A tyrosine on a strand, lying beside a short helix, was the landmark of this site on an archaeal peptidase C39 domain-containing protein. The binder was a nanobody, numbered here sequentially along its chain. All structures were computed, and each effect came from comparing modelled interfaces rather than from measurement.

Target: MKLKVPFYKQKNKNDCGPTALQMVLEYLGEPHSREELMNLVYSDKSGVTWTLGLARAATNLGFKTEFYTICLDFNPENYKLDYYKKEADGVSSVKGKLKRLKIESHNLGVQMGERSLTLEELLSKISKDCIPIILLDWSKIKGTDDFIGHFVVIVGYDNKNVYVHNQEFHNPGAFISIDRELFDEARKSNGTDEDIVYIHRK

Starting design: QVQLQESGGGLVQAGGSLRLSCAASGNSISNYNMGWYRQAPGKEREFVAAIDWEGLTFYADSVKGRFTISRDNAKNTVYLQMNSLKPEDTAVYYCASPSRGYWGQGTQVTVSS

Structure prediction before any mutation:
């Protein structure tokens, strides 16, 4: 199946999360500006895009959300990766900011699950009324070594492939086909915490 | 509004079979993703199987090869054929369309050794 999610390309290097959110919310019947979504996602002023921050932003706009991760708390293993060291450069108390984000998101009503989803269950939750944003290690998709965190929207699947909107700066594309095994590898890669957020139609 | 009613549960010996049915009323479910979920005493509810509106099926690893989900849109019904049942399959089984918020009341399946 393929869902007719609108496609937008990133305008700059740091808005892949808000752009993914924009595409999903418009599909679910409620267009929002990139600026509004940037403000909601970065309300803590850290400059760091958390997967949970995307859930909080959608929940602030009245959408029901589910967030799944294998590590709900601060994961220090991620910060052994150069990607996360660079992202955290100049950001004080990253651990404290994540803790506040978790508390705020829980109080707003984000449904949180700390567990691994199989690819089967992950895909089974997608419907015309429920669209996920997922964190992938894009280095696996590109065939390179160094972890690259990237948010994409899952817009379809079949027996062999997962289809995503890739809003990235350099090689954007709608309905990019990814082999199921490669997709499963990229979403489970060290550094992703298997993060996914599902956003439900109002 | 959709109402879901499960049937076909019961007591069965290990290695046996059961077929669960989920009859929907109030509206057609032909455009919905439908699934089976189960909850054993003292455990969280877990995914068992799902079938999308185009007929593509999904299974939990613990039931793959033993259980088969199917749908009959003309009868507005979803089925779960459960073969080679094990004591760990003992649970209340729920039919659902979770993205729509529709859940059945559940049917008990008990597998004795």
């Amino acid at each position: 199946m393929k869902l007719k999610v609108p496609f937008y390309k990133q305008k700059n290097k740091n808005d892949c999360g808000p752009t993914a959110l924009q595409m999903v919310l418009e599909y679910l019947g409620e267009p929002h500006s990139r600026e509004e979504l940037m403000n909601l996602v970065y309300s803590d002023k850290s400059g760091v895009t958390w997967t949970l921050g995307l859930a909080r932003a959608a929940t602030n706009l009245g959408f029901k959300t589910e967030f799944y991760t294998i590590c709900l708390d601060f994961n220090p293993e991620n910060y052994k990766l150069d990607y996360y060291k660079k992202e955290a450069d100049g950001v004080s108390s990253v651990k404290g900011k994540l803790k506040r984000l978790k508390i705020e998101s829980h109080n707003l009503g984000v449904q949180m699950g700390e567990r691994s989803l199989t690819l089967e269950e992950l895909l089974s939750k997608i419907s015309k009324d429920c669209i996920p944003i997922i964190l992938l290690d894009w280095s696996k998709i590109k065939g390179t070594d160094d972890f690259i965190g990237h948010f994409v929207v899952i817009v379809g699947y079949d027996n062999k492939n997962v289809y995503v909107h890739n809003q990235e700066f350099h090689n954007p594309g709608a309905f990019i086909s990814i082999d199921r095994e490669l997709f499963d590898e990229a979403r489970k890669s060290n550094g992703t915490d298997e993060d996914i957020v599902y956003i439900h139609r109002k | 509004q959709v109402q879901l009613q499960e049937s076909g549960g019961g007591l069965v010996q290990a290695g046996g079979s059961l077929r669960l049915s989920c009859a929907a009323s109030g509206n057609s479910i032909s455009n919905y993703n439908m699934g089976w979920y189960r909850q054993a005493p003292g455990k969280e509810r877990e995914f068992v199987a799902a079938i999308d509106w185009e007929g593509l099926t999904f299974y939990a690893d613990s039931v793959k090869g033993r259980f088969t989900i199917s749908r009959d849109n003309a009868k507005n019904t979803v089925y779960l054929q459960m073969n080679s049942l094990k004591p760990e399959d003992t649970a209340v089984y729920y039919c659902a369309s979770p993205s729509r918020g529709y859940w059945g009341q559940g049917t008990q399946v008990t597998v004795s050794s």

In the starting model that tyrosine, Y157, was hydrogen-bonded to the binder's D52 and flanked by its L56 and F58, all in CDR2. The target's helix around E120 to K125 met framework residue F47, and the following loop met CDR1 and CDR3.

The first mutant was A50L/F58L, in CDR2. A50 had grazed the target's S124, while F58 had rested against E120, L123, S124 and Y157. Adding these substitutions was predicted to make binding much weaker. No reliable pose emerged. Leucine may have covered the patch less well than a flat ring, or crowded position 50.

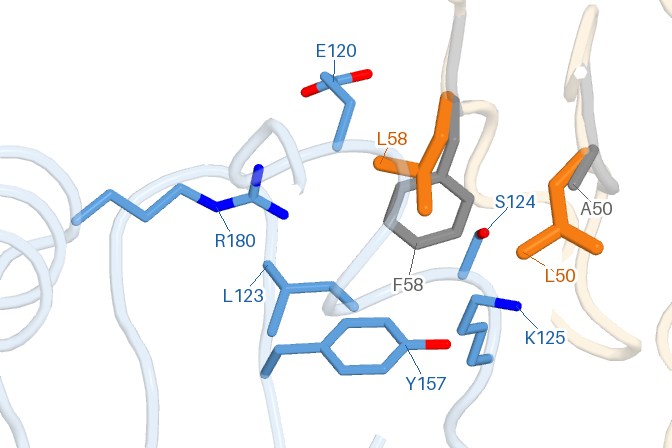
A50L/F58L laid onto the earlier pose near E120, L123, S124 and Y157, with old side chains gray, new ones orange and target residues blue. Here and below, any dashes link polar atoms that lie close in one sampled model; a bond that most other predictions lack is treated as absent in the text.

N31Y/W53Y changed a CDR1 residue that had brushed the target's K128 and a CDR2 tryptophan that had lain against M1, L3 and K128. The pair left the nanobody a far weaker binder in prediction. It could not be placed with confidence, and neither tyrosine could be blamed individually.

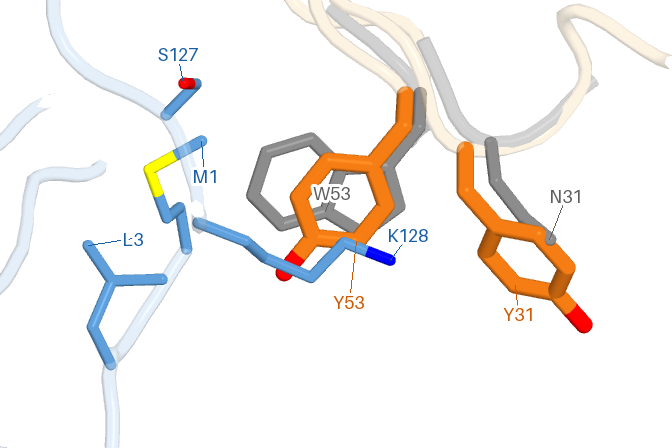
N31Y/W53Y beside the target's M1, L3, S127 and K128.

P98I replaced a CDR3 proline that had made no lasting contact with the target. The computed verdict was a probable improvement. I98 packed against the target's K125, whose long aliphatic stem plausibly suited a branched hydrophobic neighbor. The binder's N33 also gained a hydrogen bond to the backbone of S124, and F47 reached E120. This mutant became the working design.

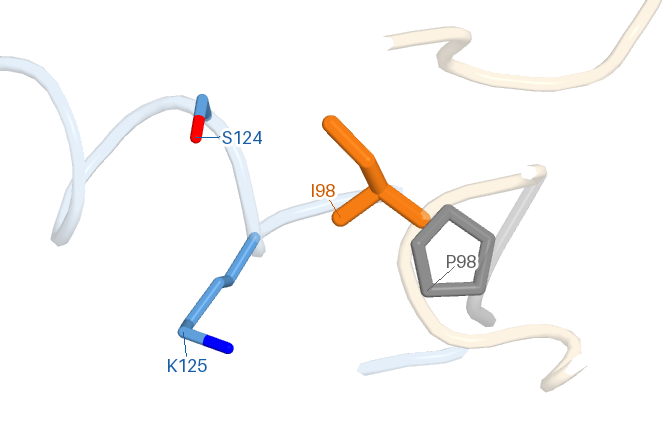
P98I beside the target's S124 and K125.

S99H altered the adjacent serine, which had hydrogen-bonded to the target's K125 backbone, touched C130 and bonded through its own backbone to H200. Modeling suggested that the binder lost affinity. Histidine kept the K125 bond and packed against K125, S127 and C130, but the H200 bond disappeared, perhaps because the larger side chain displaced the loop.

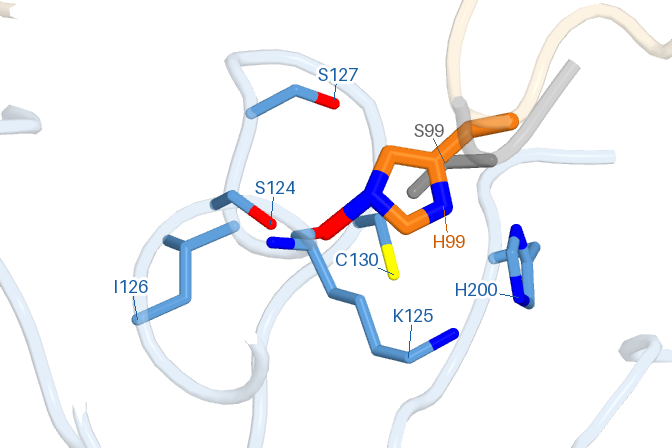
S99H among the target's K125, S127, C130 and H200.

N31F/F58W enlarged both the residue skimming the target's K128 and the ring between the helix and Y157. The predictions had this mutant binding far worse, with no dependable pose. Tryptophan may have been too large for that space, although F31 could also have been responsible.

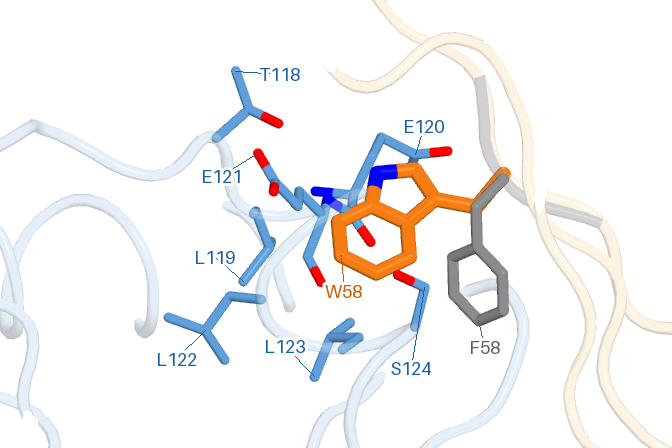
F58W laid onto the earlier pose, against the target's E120, L123 and S124.

T57L/F58R changed that same ring along with its CDR2 neighbor, which had only just reached the target's E120. Adding the pair was expected to weaken binding greatly. The model settled on no credible complex. Arginine might have paired with a nearby glutamate, but its charge was probably ill suited to covering L123 and Y157.

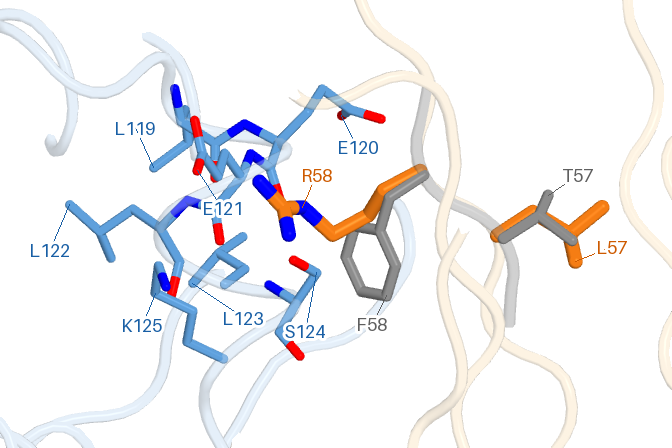
T57L/F58R laid onto the earlier pose, near the target's E120, L123 and S124.

S99L put a hydrophobic side chain where serine had met the target's K125, C130 and H200. It left a much poorer predicted binder, without a trustworthy pose. Leucine has no side-chain hydrogen bond to offer and, like histidine, may have needed more room than was available.

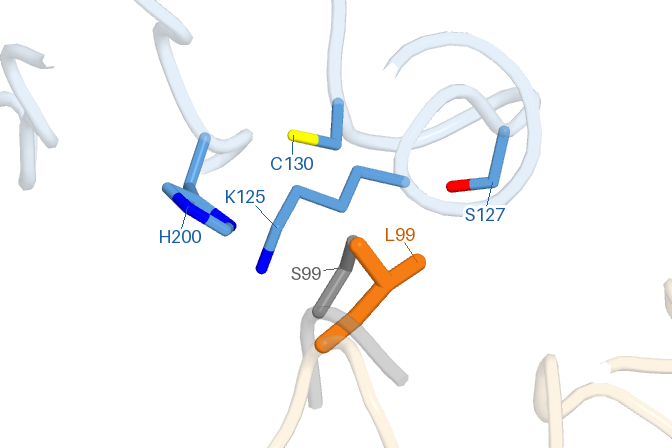
S99L near the target's K125, S127, C130 and H200.

A50V/L56H changed the alanine close to the target's S124 and the leucine leaning on Y157. The computed verdict was a probable, and severe, impairment. No convincing pose was found. Either extra bulk at 50 or a polar ring at 56 could have disturbed CDR2.

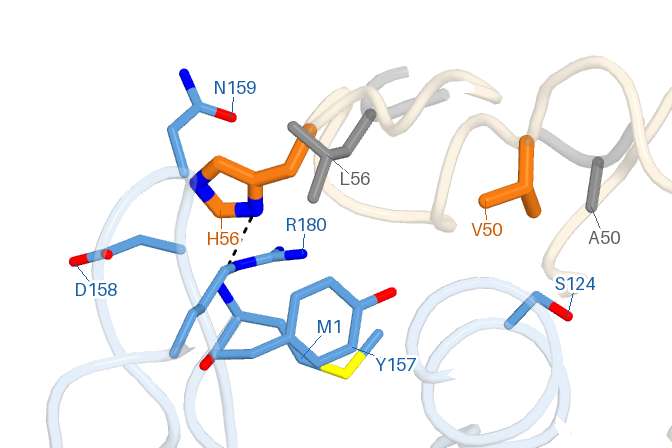
A50V/L56H near the target's S124, Y157 and D158.

N33S shortened the CDR1 asparagine that had hydrogen-bonded to the target's backbone at S124 and I126. Modeling suggested a large loss of affinity from this single substitution, and the binder no longer docked convincingly. Serine was probably unable to reproduce the reach and bonding geometry of the amide.

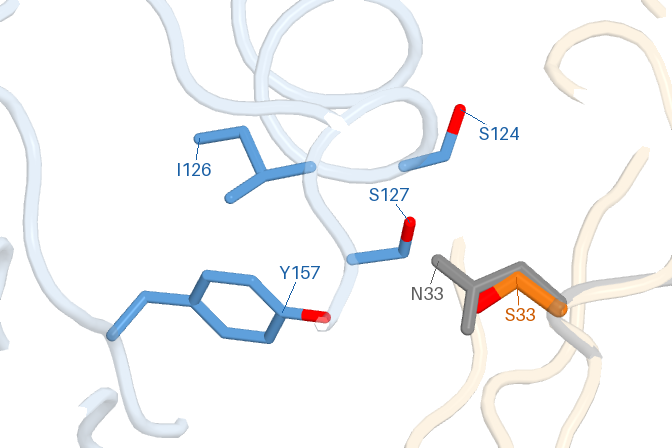
N33S laid onto the earlier pose, beside the target's S124 and I126.

N31H/N33P replaced those same backbone-binding atoms, together with the light touch on the target's K128. The mutant was predicted to bind far worse and gave no reliable pose. Proline cannot donate a hydrogen bond, which fitted the serine result, though H31 was not tested separately.

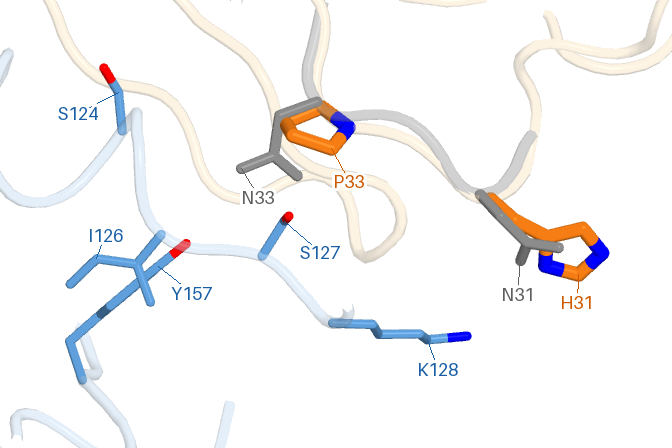
N31H/N33P laid onto the earlier pose, near the target's S124, I126 and K128.

T57K/R100N changed the threonine at the fringe of the target's E120 and a CDR3 arginine that had formed a salt bridge with D129. Adding both was predicted to tighten binding. K57 still only grazed E120, N100 brushed the target's K64, and the binder's N31 gained a hydrogen bond to K128. With the salt bridge gone, these contacts did not readily explain the gain. Both substitutions entered the working design.

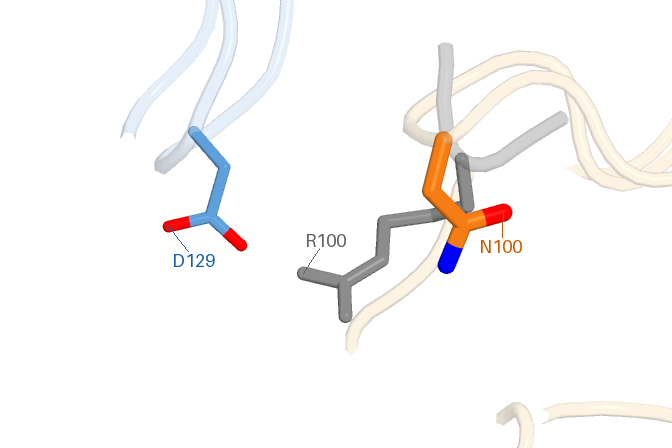
R100N beside the target's D129.

N31D/W53T replaced that newly bonded asparagine and the tryptophan then lying against the target's M1, L3, S127 and K128. The pair left a stronger predicted binder. Yet D31 scarcely met K128, T53 had no persistent contact, and the binder's S99 lost its backbone bond to H200. Attraction between aspartate and lysine may have helped, but the contacts did not account for the result. Both were carried forward.

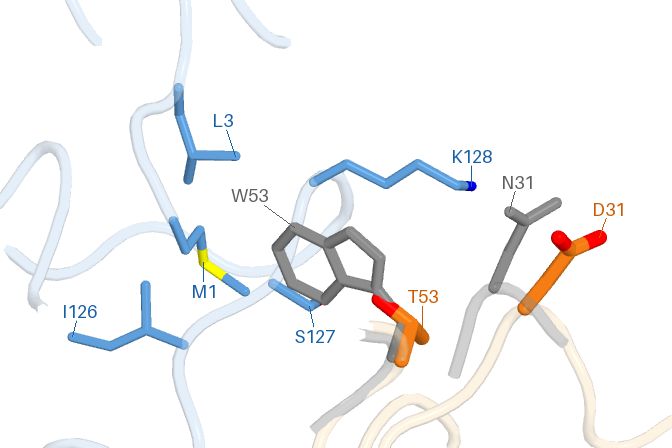
N31D/W53T near the target's M1, L3, S127 and K128.

I98Y/S99E changed the isoleucine on the target's K125 and the serine that now only brushed S127 and H200. The computed verdict was a probable impairment. Y98 packed against K125 and H200 and hydrogen-bonded to E66, while E99 bonded to S127 but sat near the like-charged D129. The binder also lost the N33 bond to S124 and the F47 contact with E120. Repulsion or added bulk may have shifted the interface.

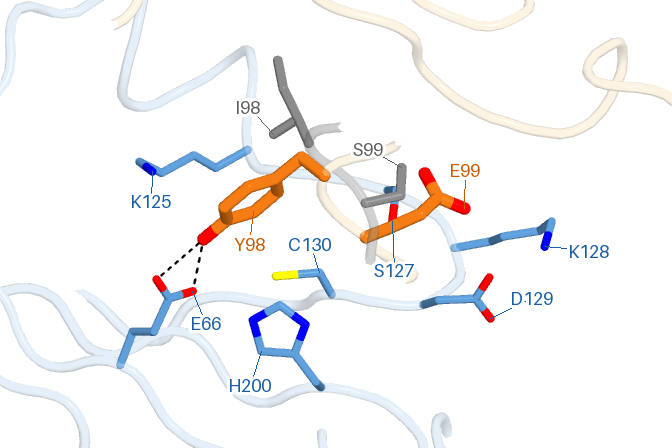
I98Y/S99E among the target's E66, K125, S127, D129 and H200.

L56W enlarged the leucine resting on the target's Y157 and D158. Modeling suggested that affinity fell. Tryptophan kept both contacts and extended to N159, so the contacts gave no clear cause. A rigid ring may simply have fitted this polar edge less comfortably.

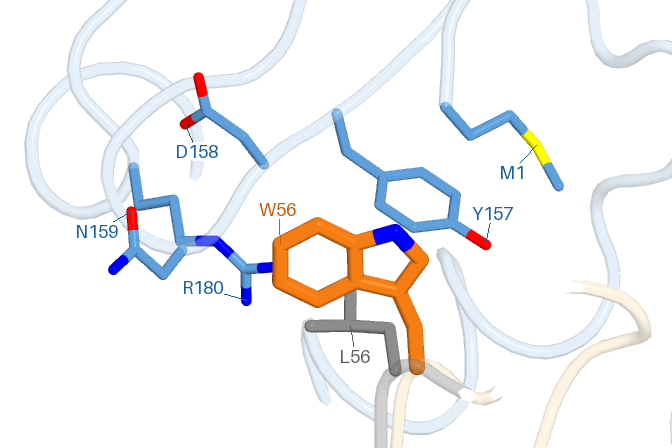
L56W against the target's Y157, D158 and N159.

D52E/F58L lengthened the aspartate bonded to the target's Y157 and removed the ring covering E120, L123, S124 and Y157. The predictions had it binding far worse, with no credible pose. Both substitutions altered partners of the tyrosine, so their effects could not be separated.

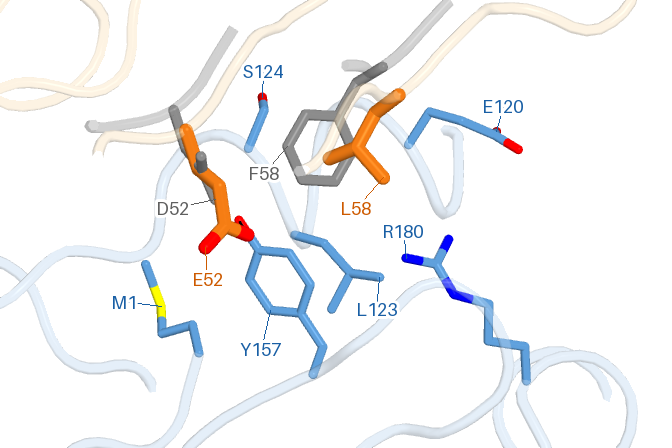
D52E/F58L laid out near the target's E120, L123, S124 and Y157.

The best design overall was N31D/W53T/T57K/P98I/R100N. It was predicted to bind far better than the start, with a confidently modelled interface.

Final design: QVQLQESGGGLVQAGGSLRLSCAASGNSISDYNMGWYRQAPGKEREFVAAIDTEGLKFYADSVKGRFTISRDNAKNTVYLQMNSLKPEDTAVYYCASISNGYWGQGTQVTVSS

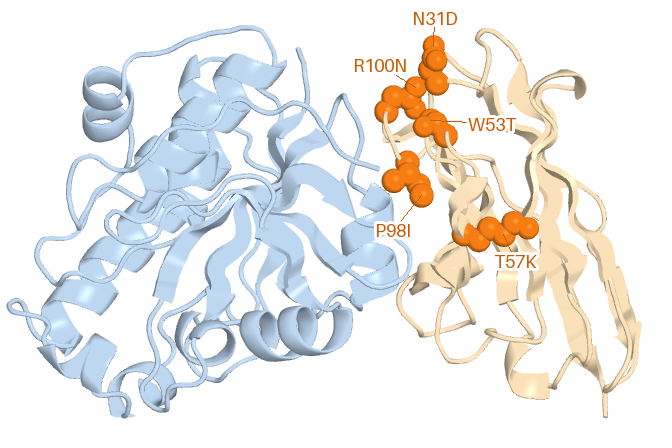
The final complex, with the target pale blue, the binder pale orange and side chains differing from the start as orange spheres.

The predictions favored a binder that covered the target's helix and Y157 while bonding to the backbone at S124 and I126. That backbone called for asparagine at binder position 33. Around Y157, the favored set was D52 for hydrogen bonding, with L56 and F58 for packing. Every mutant lacking F58 fared much worse, though each carried a second substitution. Along the helix, F47 supplied another ring, Y37 hydrogen-bonded to E121, the Y59 backbone bonded to E120, and I98 gave K125 a hydrophobic partner, a gain shown by a single substitution.

The models disfavored enlarging S99 or putting tryptophan at 56 and, on paired evidence only, enlarging A50 or placing an aromatic ring at 31. Neither the W53 packing nor the R100 salt bridge to D129 was required for better predicted binding.